Outer membrane lipoprotein-sorting protein poses a mixed chemical problem: at this site, leucine and isoleucine side chains lie beside charged residues and exposed loop backbone. A binder must cover the hydrophobic surface while compensating any polar groups it strips of water. All structures and outcomes described here were computed, and none was measured.

Target sequence: MFKFLILISTLSLTLTLVNGEEKQKLTGLDIIKKVDEANNGFKDTVSEVDMELKNRHGKVSTRSMKVKTLEVENDGDKALIIFNRPRDIKGTAFLGISHKVKQDDQWLYLPALKRVKRISSKNKSGPFLGSEFSYEDISSQEVEKYTKYKLIKEEKLNGNDMYVISSVPVDKNSGYSKQIAWVHKTEFRVERIHFYDRKKVHFKTLNNLEYKKYENKFWRPGIMHMVNLINGKETKLFWRNYKFFNDFKDRNFDKNALKRAK

Starting nanobody sequence: QVQLVESGGGLVQPGGSLRLSCAASRSILYAVLIGWYRQAPGKERESVASHLLYIEKNYADSVKGRFTISRDNAKNTVYLQMNSLKPEDTAVYYCTTLYSSDKEESWGQGTQVTVSS

Folding the sequences together gives this model.
């Protein structure tokens, strides 16, 4: 499964509550660690995804893909995305190996060119196959990839109580100056993100909708809806038929698997 | 097969600018590669500019800094902005696209660009 931005995971250390004179409060980092903990142990997934691209004039184009993910102990996730339809993109595949600290490794297989193309980390802000999701967005979102986590307010969203958390990417190659996330107070799932570009403009918004709980623990959105406020384009991902615990191995997520995914 | 129709060519003085357009008969959103080639009289066809997967633009050394490839997916149109034109840029310019299912690039009919005093 893609861990688009719904998974600001993992580990850091951290946090100490610092001031003994005042009541103890959850910090932004504390909350993000709880989001990470809510997703720990998913092991692997496969899902079918319809990607809907809407241009500024309202015209819609659709693709279909299969998404496989693998949880890696003590590092970021691996993901394999295989496009099935339409014919124009069929056989294009993406492999991502995300990391907590070092740069992610990302590749595309291009069947028309019979070539595996590495995605340079300097280009991670680029659009993923013409969508409003970037290559950075489709990586697993590790806690270590952001800093300056701050609980900035609490408010309702769609009738639910939320923590509102700001954070700043660590990577200088990020296309974002900051993000603001809405985290469900009791389920610790991300329901909305505001993205700020390098000019500090809120230029796109992600809404995660139609969440379902799998295996008695793991929340996954049925719809991920990205709206670009500047260019008026939208991308929706419709996630179906999630299957957890498929016994996937590392060899299912390497360059050979990428080339065989056609 | 996509049909590509170039326009915007013509006669221009050295140092001038032109913008070439290429209208596609179907969506270029899914094209994995878009490009421009040119062929001068008596010469072989050469790549001028390309854009791979929205992320990688490549230019011939002779046009770097002067030419820019771009696209407007809503209009199904590919562009070549050509600045600081030189007589050596005189050629027929061809638009190309490639989709994942294609075995080879599709080509337009070409548009003439002539740079002379």

In the starting design, CDR2 covered hydrophobic target residues including Leu110, Ile119 and Leu129, while CDR1 and CDR3 converged on target Asp88. Each variant was made from, and compared with, the best design so far, called the baseline.

## Variant 1: p.Tyr99Asn

The CDR3 mutation p.Tyr99Asn gave a predicted gain and was carried forward. Tyrosine had rested against target Asp88, whereas asparagine only grazed Asp88 and Ala112. Binder Ser101 gained hydrogen bonds to the Asp88 backbone, suggesting that removing the ring let the loop settle more favorably.

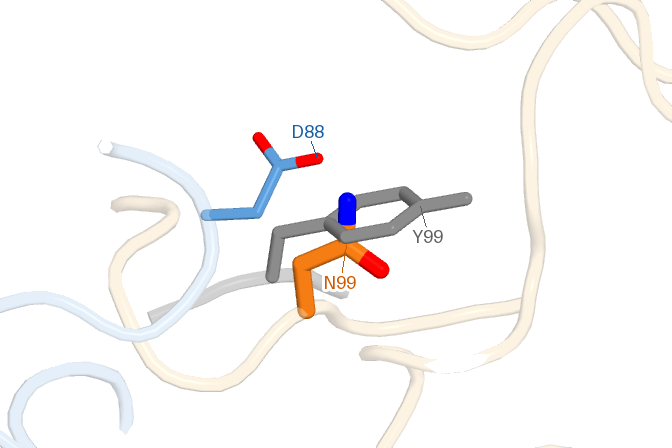
p.Tyr99Asn beside target Asp88, with the old side chain gray, the new one orange and the target blue. In every panel, a dashed line is a polar contact in that particular model; the discussion ignores those that don't recur across predictions.

## Variant 2: p.Glu56Asp

In CDR2, p.Glu56Asp left predicted affinity essentially unchanged and was not adopted. The shorter carboxylate kept the salt bridge to target Lys117 and added a hydrogen bond to Asn123, without evident benefit.

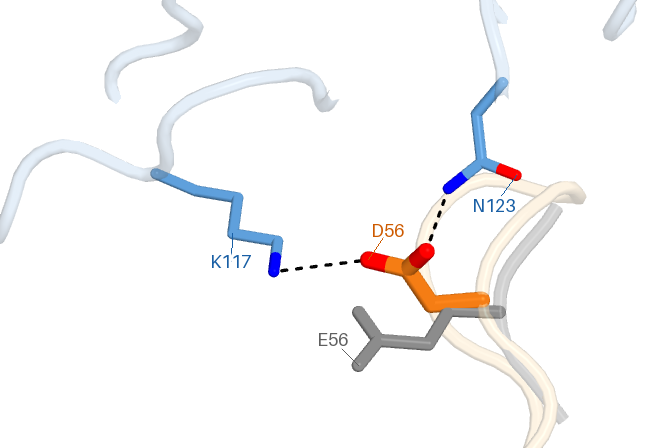
p.Glu56Asp with target Lys117 and Asn123.

## Variant 3: p.Tyr30Ala + p.Ile55Phe

The pair p.Tyr30Ala + p.Ile55Phe was far inferior by the score. In the baseline, CDR1 Tyr30 lay against target Arg63, Pro86, Asp88 and Ile89, and CDR2 Ile55 against target Ile119, Asn123, Gly126 and Tyr135. The variant could not be placed reliably, and neither mutation could be blamed individually.

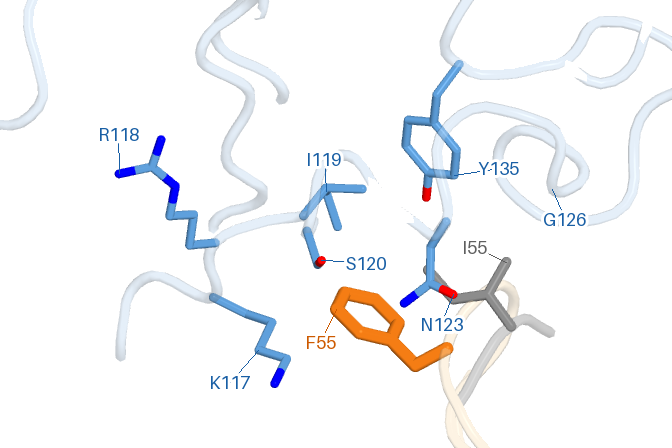
p.Ile55Phe laid onto the earlier pose, near target Ile119, Asn123 and Tyr135.

## Variant 4: p.Leu29Glu

Predicted affinity rose sharply with p.Leu29Glu in CDR1, which entered the baseline. Leucine had contacted target Leu53; glutamate instead formed a hydrogen bond with Ser61 and a salt bridge with Arg63. This charge pairing probably contributed, as may changes at target Asp88, which gained a hydrogen bond from binder Asn99 and was relieved of a close approach by the like-charged binder Asp102.

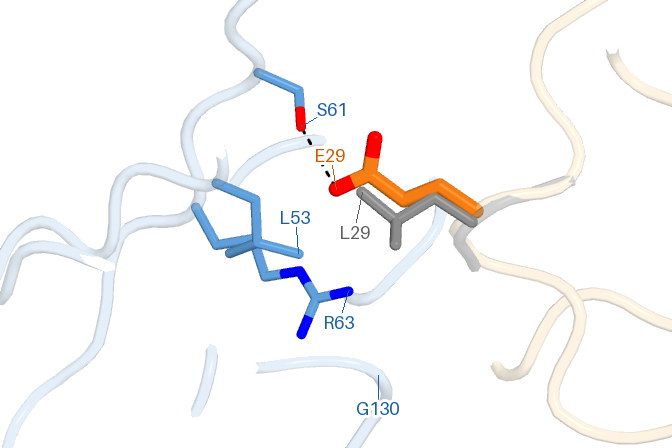
p.Leu29Glu with target Leu53, Ser61 and Arg63.

## Variant 5: p.Glu56Asn

The CDR2 mutation p.Glu56Asn produced a large predicted loss. Glutamate had formed a salt bridge with target Lys117, and the neutral replacement yielded no dependable model of the complex. Because the similarly sized aspartate had been tolerated, the missing charge was the likely cause.

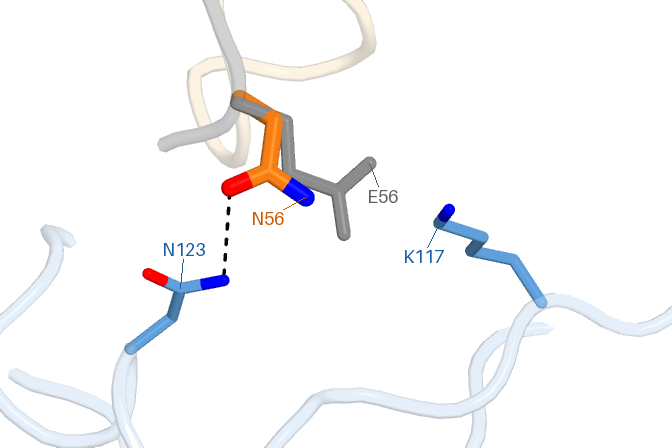
p.Glu56Asn near target Lys117 and Asn123.

## Variant 6: p.Ile55Val + p.Leu98Phe

Together, p.Ile55Val + p.Leu98Phe were expected to reduce affinity greatly. The first shortened a CDR2 side chain that had met target Ile119 and Tyr135, and the second enlarged a CDR3 side chain beside target Ala112. The binding orientation became uncertain, and the two effects could not be separated.

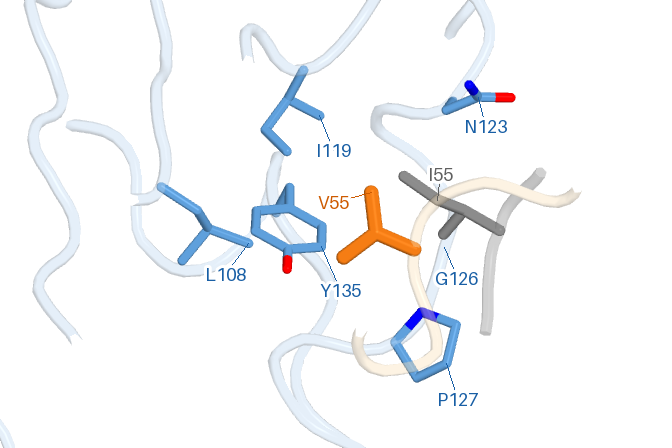
p.Ile55Val among target Leu108, Ile119 and Tyr135.

## Variant 7: p.Tyr30His + p.Ser101Glu

Predicted affinity fell steeply with p.Tyr30His + p.Ser101Glu. Both original residues had touched target Asp88, and binder Ser101 had hydrogen-bonded to the backbone of target Arg87, Asp88 and Lys90. A new carboxylate near Asp88 may have been repelled, but no trustworthy structure emerged, and histidine could also have been responsible.

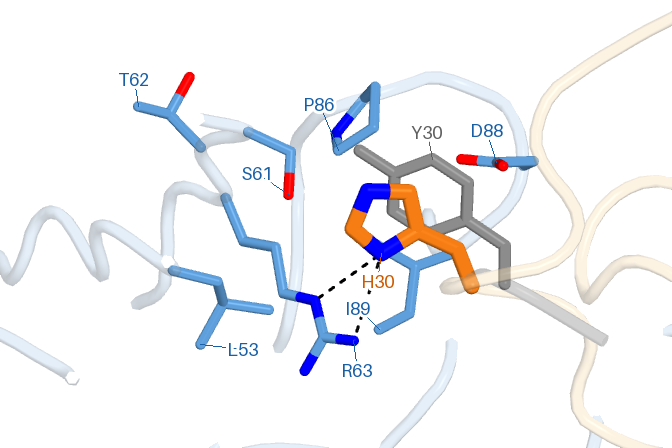
p.Tyr30His near target Arg63, Pro86, Asp88 and Ile89.

## Variant 8: p.Ser101Val

The CDR3 mutation p.Ser101Val was inferior by the score. Valine stayed against target Asp88 but lost serine's hydrogen bonds to the backbone of that loop, and binder Asn99 lost its bond to Asp88. A branched side chain without a hydroxyl apparently could not sustain this network.

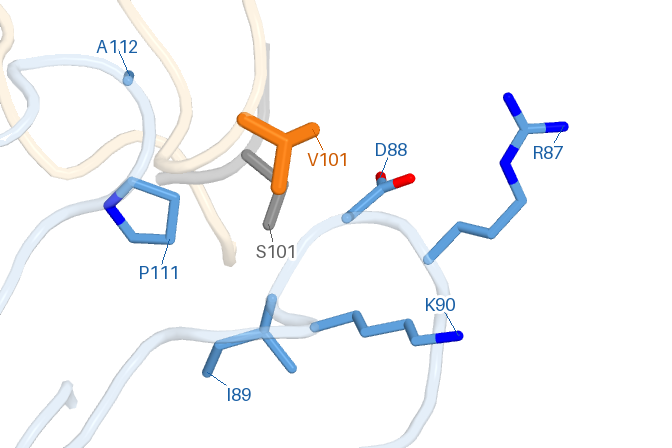
p.Ser101Val beside target Arg87, Asp88 and Lys90.

## Variant 9: p.Tyr30Asn

In CDR1, p.Tyr30Asn was expected to enhance affinity and was retained. Asparagine gave up the ring's contact with target Pro86, remained against Asp88 and Ile89, and added hydrogen bonds to Arg63 and Asp88. A compact amide seemed well suited to these charged neighbors. Meanwhile, binder Glu29 lost its salt bridge and its bond to target Ser61, instead touching target Leu53 and bonding to Arg63 through its own backbone.

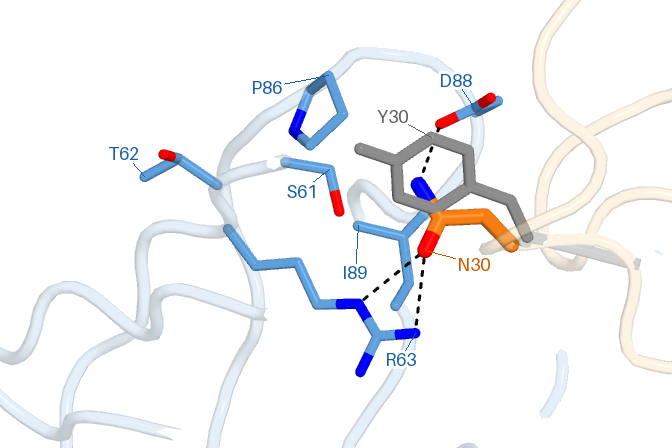
p.Tyr30Asn with target Arg63, Pro86, Asp88 and Ile89.

## Variant 10: p.Tyr54Ser + p.Ser100Ile

Combining p.Tyr54Ser + p.Ser100Ile gave a large predicted loss. The mutations removed a CDR2 ring that had covered target Pro127, Leu129 and Gly130, and a CDR3 hydroxyl that had bonded to target Thr92. Either could have mattered, and the complex was too uncertain to show replacement contacts.

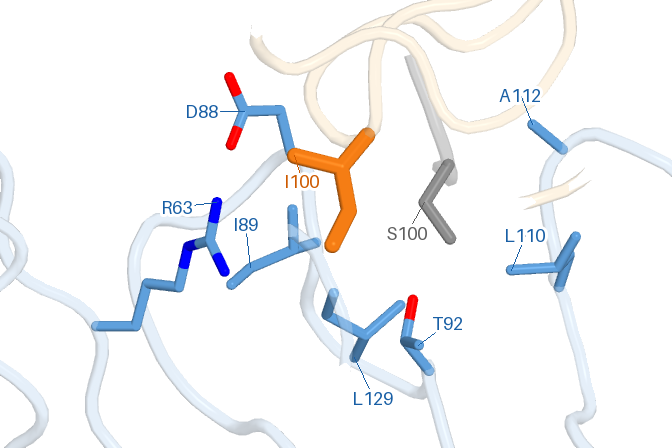
p.Ser100Ile near target Asp88, Ile89, Thr92 and Ala112.

## Variant 11: p.Leu53Trp

The CDR2 mutation p.Leu53Trp was far inferior by the score. Leucine had fitted against target Leu108 and Leu110, whereas tryptophan met Ile89, Leu110 and Leu129. Binder Ile55 lost contact with target Asn123 and Gly126, and binder Ser101 exchanged a backbone bond with target Asp88 for a bond to Arg87. The bulky indole may therefore have disturbed the wider fit.

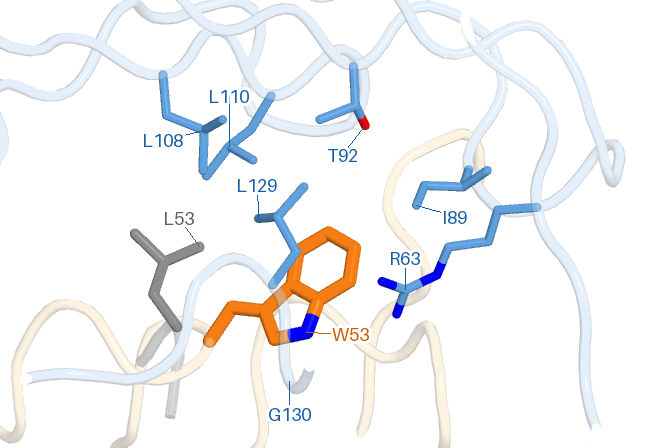
p.Leu53Trp among target Ile89, Leu108, Leu110 and Leu129.

## Variant 12: p.Glu29Leu + p.Ser100Asn

The pair p.Glu29Leu + p.Ser100Asn was superior by the score and became the baseline. In CDR3, Asn100 kept serine's hydrogen bonds to target Asp88 and Thr92 and lost the one to Ala112, while reaching Pro111 and bonding to the backbone of Ile89 and Lys90. The restored binder Leu29 only brushed target Leu53, Ser61 and Arg63, but glutamate had already lost its salt bridge. The new hydrogen bonds offered a plausible explanation, although neither mutation was tested alone.

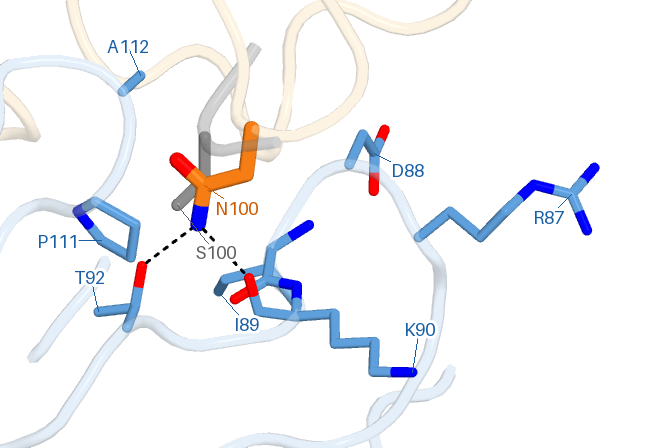
p.Ser100Asn with target Asp88, Ile89, Lys90 and Thr92, the old binder laid onto the new pose.

## Variant 13: p.Tyr54Lys

With p.Tyr54Lys in CDR2, predicted affinity fell sharply. Tyrosine had lain over target Leu129 and Gly130, and the variant could not be positioned with confidence. A flexible, charged side chain was probably a poor substitute on this nonpolar patch.

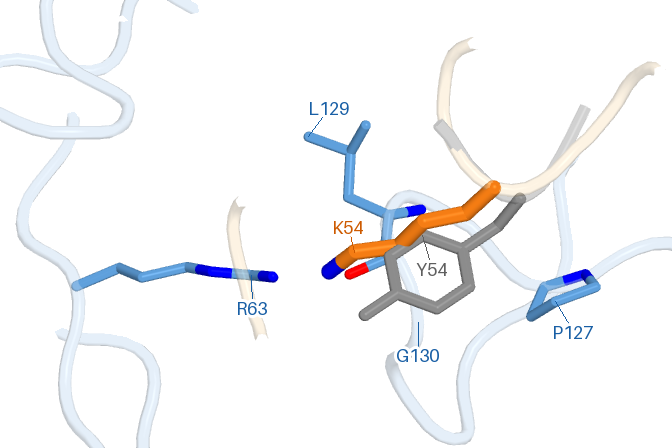
p.Tyr54Lys laid onto the earlier pose, near target Arg63, Leu129 and Gly130.

## Variant 14: p.Ser101Met

The CDR3 mutation p.Ser101Met was about equal by the score and was not kept. Methionine preserved contact with target Arg87 and added Asp88. Serine in this baseline no longer made its earlier hydrogen bonds, which may explain why methionine was tolerated where valine had not been.

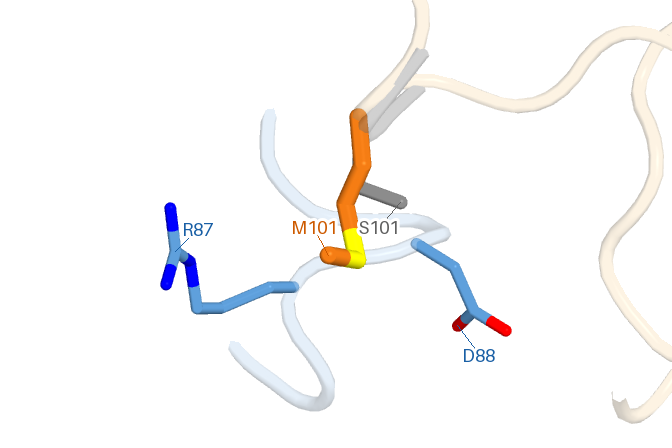
p.Ser101Met beside target Arg87 and Asp88.

## Variant 15: p.Asn30Leu

In CDR1, p.Asn30Leu was expected to reduce affinity greatly. Leucine touched target Arg63, Pro86, Asp88 and Ile89, much as tyrosine once had, but forfeited asparagine's hydrogen bonds to Arg63 and Asp88. Covering these charges with a wholly nonpolar group was probably costly, despite a new bond from binder Ser101 to target Asp88.

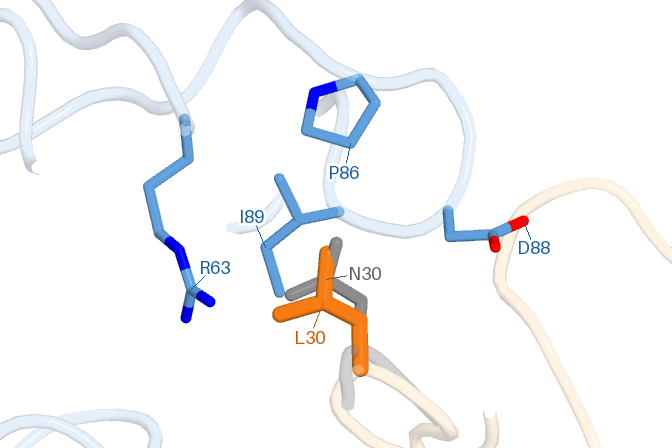
p.Asn30Leu with target Arg63, Pro86, Asp88 and Ile89.

## Variant 16: p.Asn100Leu

The CDR3 mutation p.Asn100Leu brought a predicted loss. Leucine made main-chain hydrogen bonds with target Asp88 and Ala112 and sat against Ile89 and Thr92, but the amide's bonds to Ile89, Lys90 and Thr92 disappeared. This suggested a preference for a polar side chain, although CDR2 contacts also shifted.

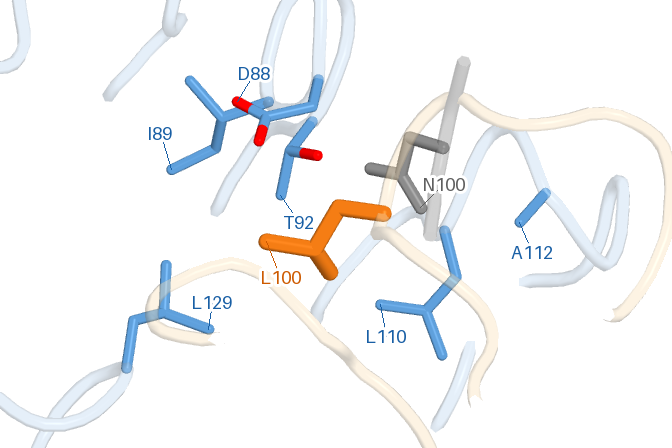
p.Asn100Leu with target Asp88, Ile89 and Thr92, the old binder laid onto the new pose.

## Variant 17: p.Tyr54Ser

On its own, p.Tyr54Ser in CDR2 was inferior by the score. Serine kept contact with target Leu129, lost Gly130, and gained hydrogen bonds involving Pro127, Leu129 and Tyr135. These apparently did not compensate for the lost aromatic surface.

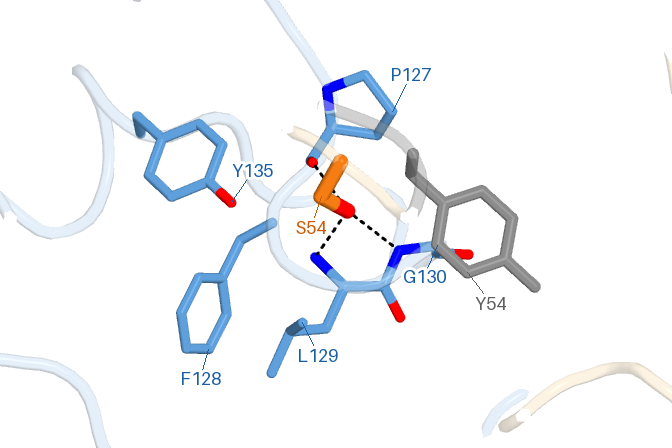
p.Tyr54Ser among target Pro127, Leu129, Gly130 and Tyr135.

## Final design and site preferences

The best design was variant 12, which was far superior to the start by the score and had a confidently predicted interface. It carried p.Tyr30Asn + p.Tyr99Asn + p.Ser100Asn, position 29 having returned to leucine.

Final sequence: QVQLVESGGGLVQPGGSLRLSCAASRSILNAVLIGWYRQAPGKERESVASHLLYIEKNYADSVKGRFTISRDNAKNTVYLQMNSLKPEDTAVYYCTTLNNSDKEESWGQGTQVTVSS

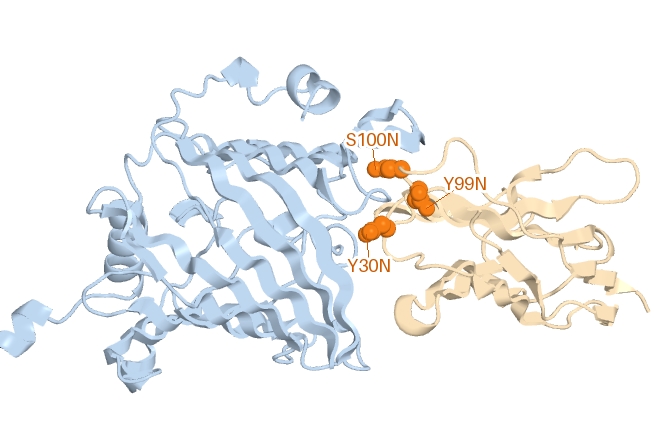
The final complex, with the target pale blue, the binder pale orange and side chains that differ from the start as orange spheres.

Around target Asp88, the predictions favored compact polar side chains: binder Asn30 bridging target Arg63 and Asp88, binder Asn100 bonding to target Thr92 and the nearby backbone, and asparagine over tyrosine at position 99. In CDR2, they favored an aromatic ring at 54 against target Leu129, leucine over tryptophan at 53, and a carboxylate at 56 facing target Lys117. Binder Ile55 and Leu98 supplied hydrophobic contacts and framework Asp72 paired with target Arg56, though none was varied alone. The value of binder Glu29 and Ser101 seemed to depend on whether their polar contacts could form.

The predictions disfavored leucine at binder positions 30 and 100, excess bulk at 53, lysine or serine at 54, and loss of the charge at 56. Overall, they favored hydrogen-bonding amides at the target's charged loop, with well-fitted hydrophobic side chains and a salt bridge on the adjoining surface.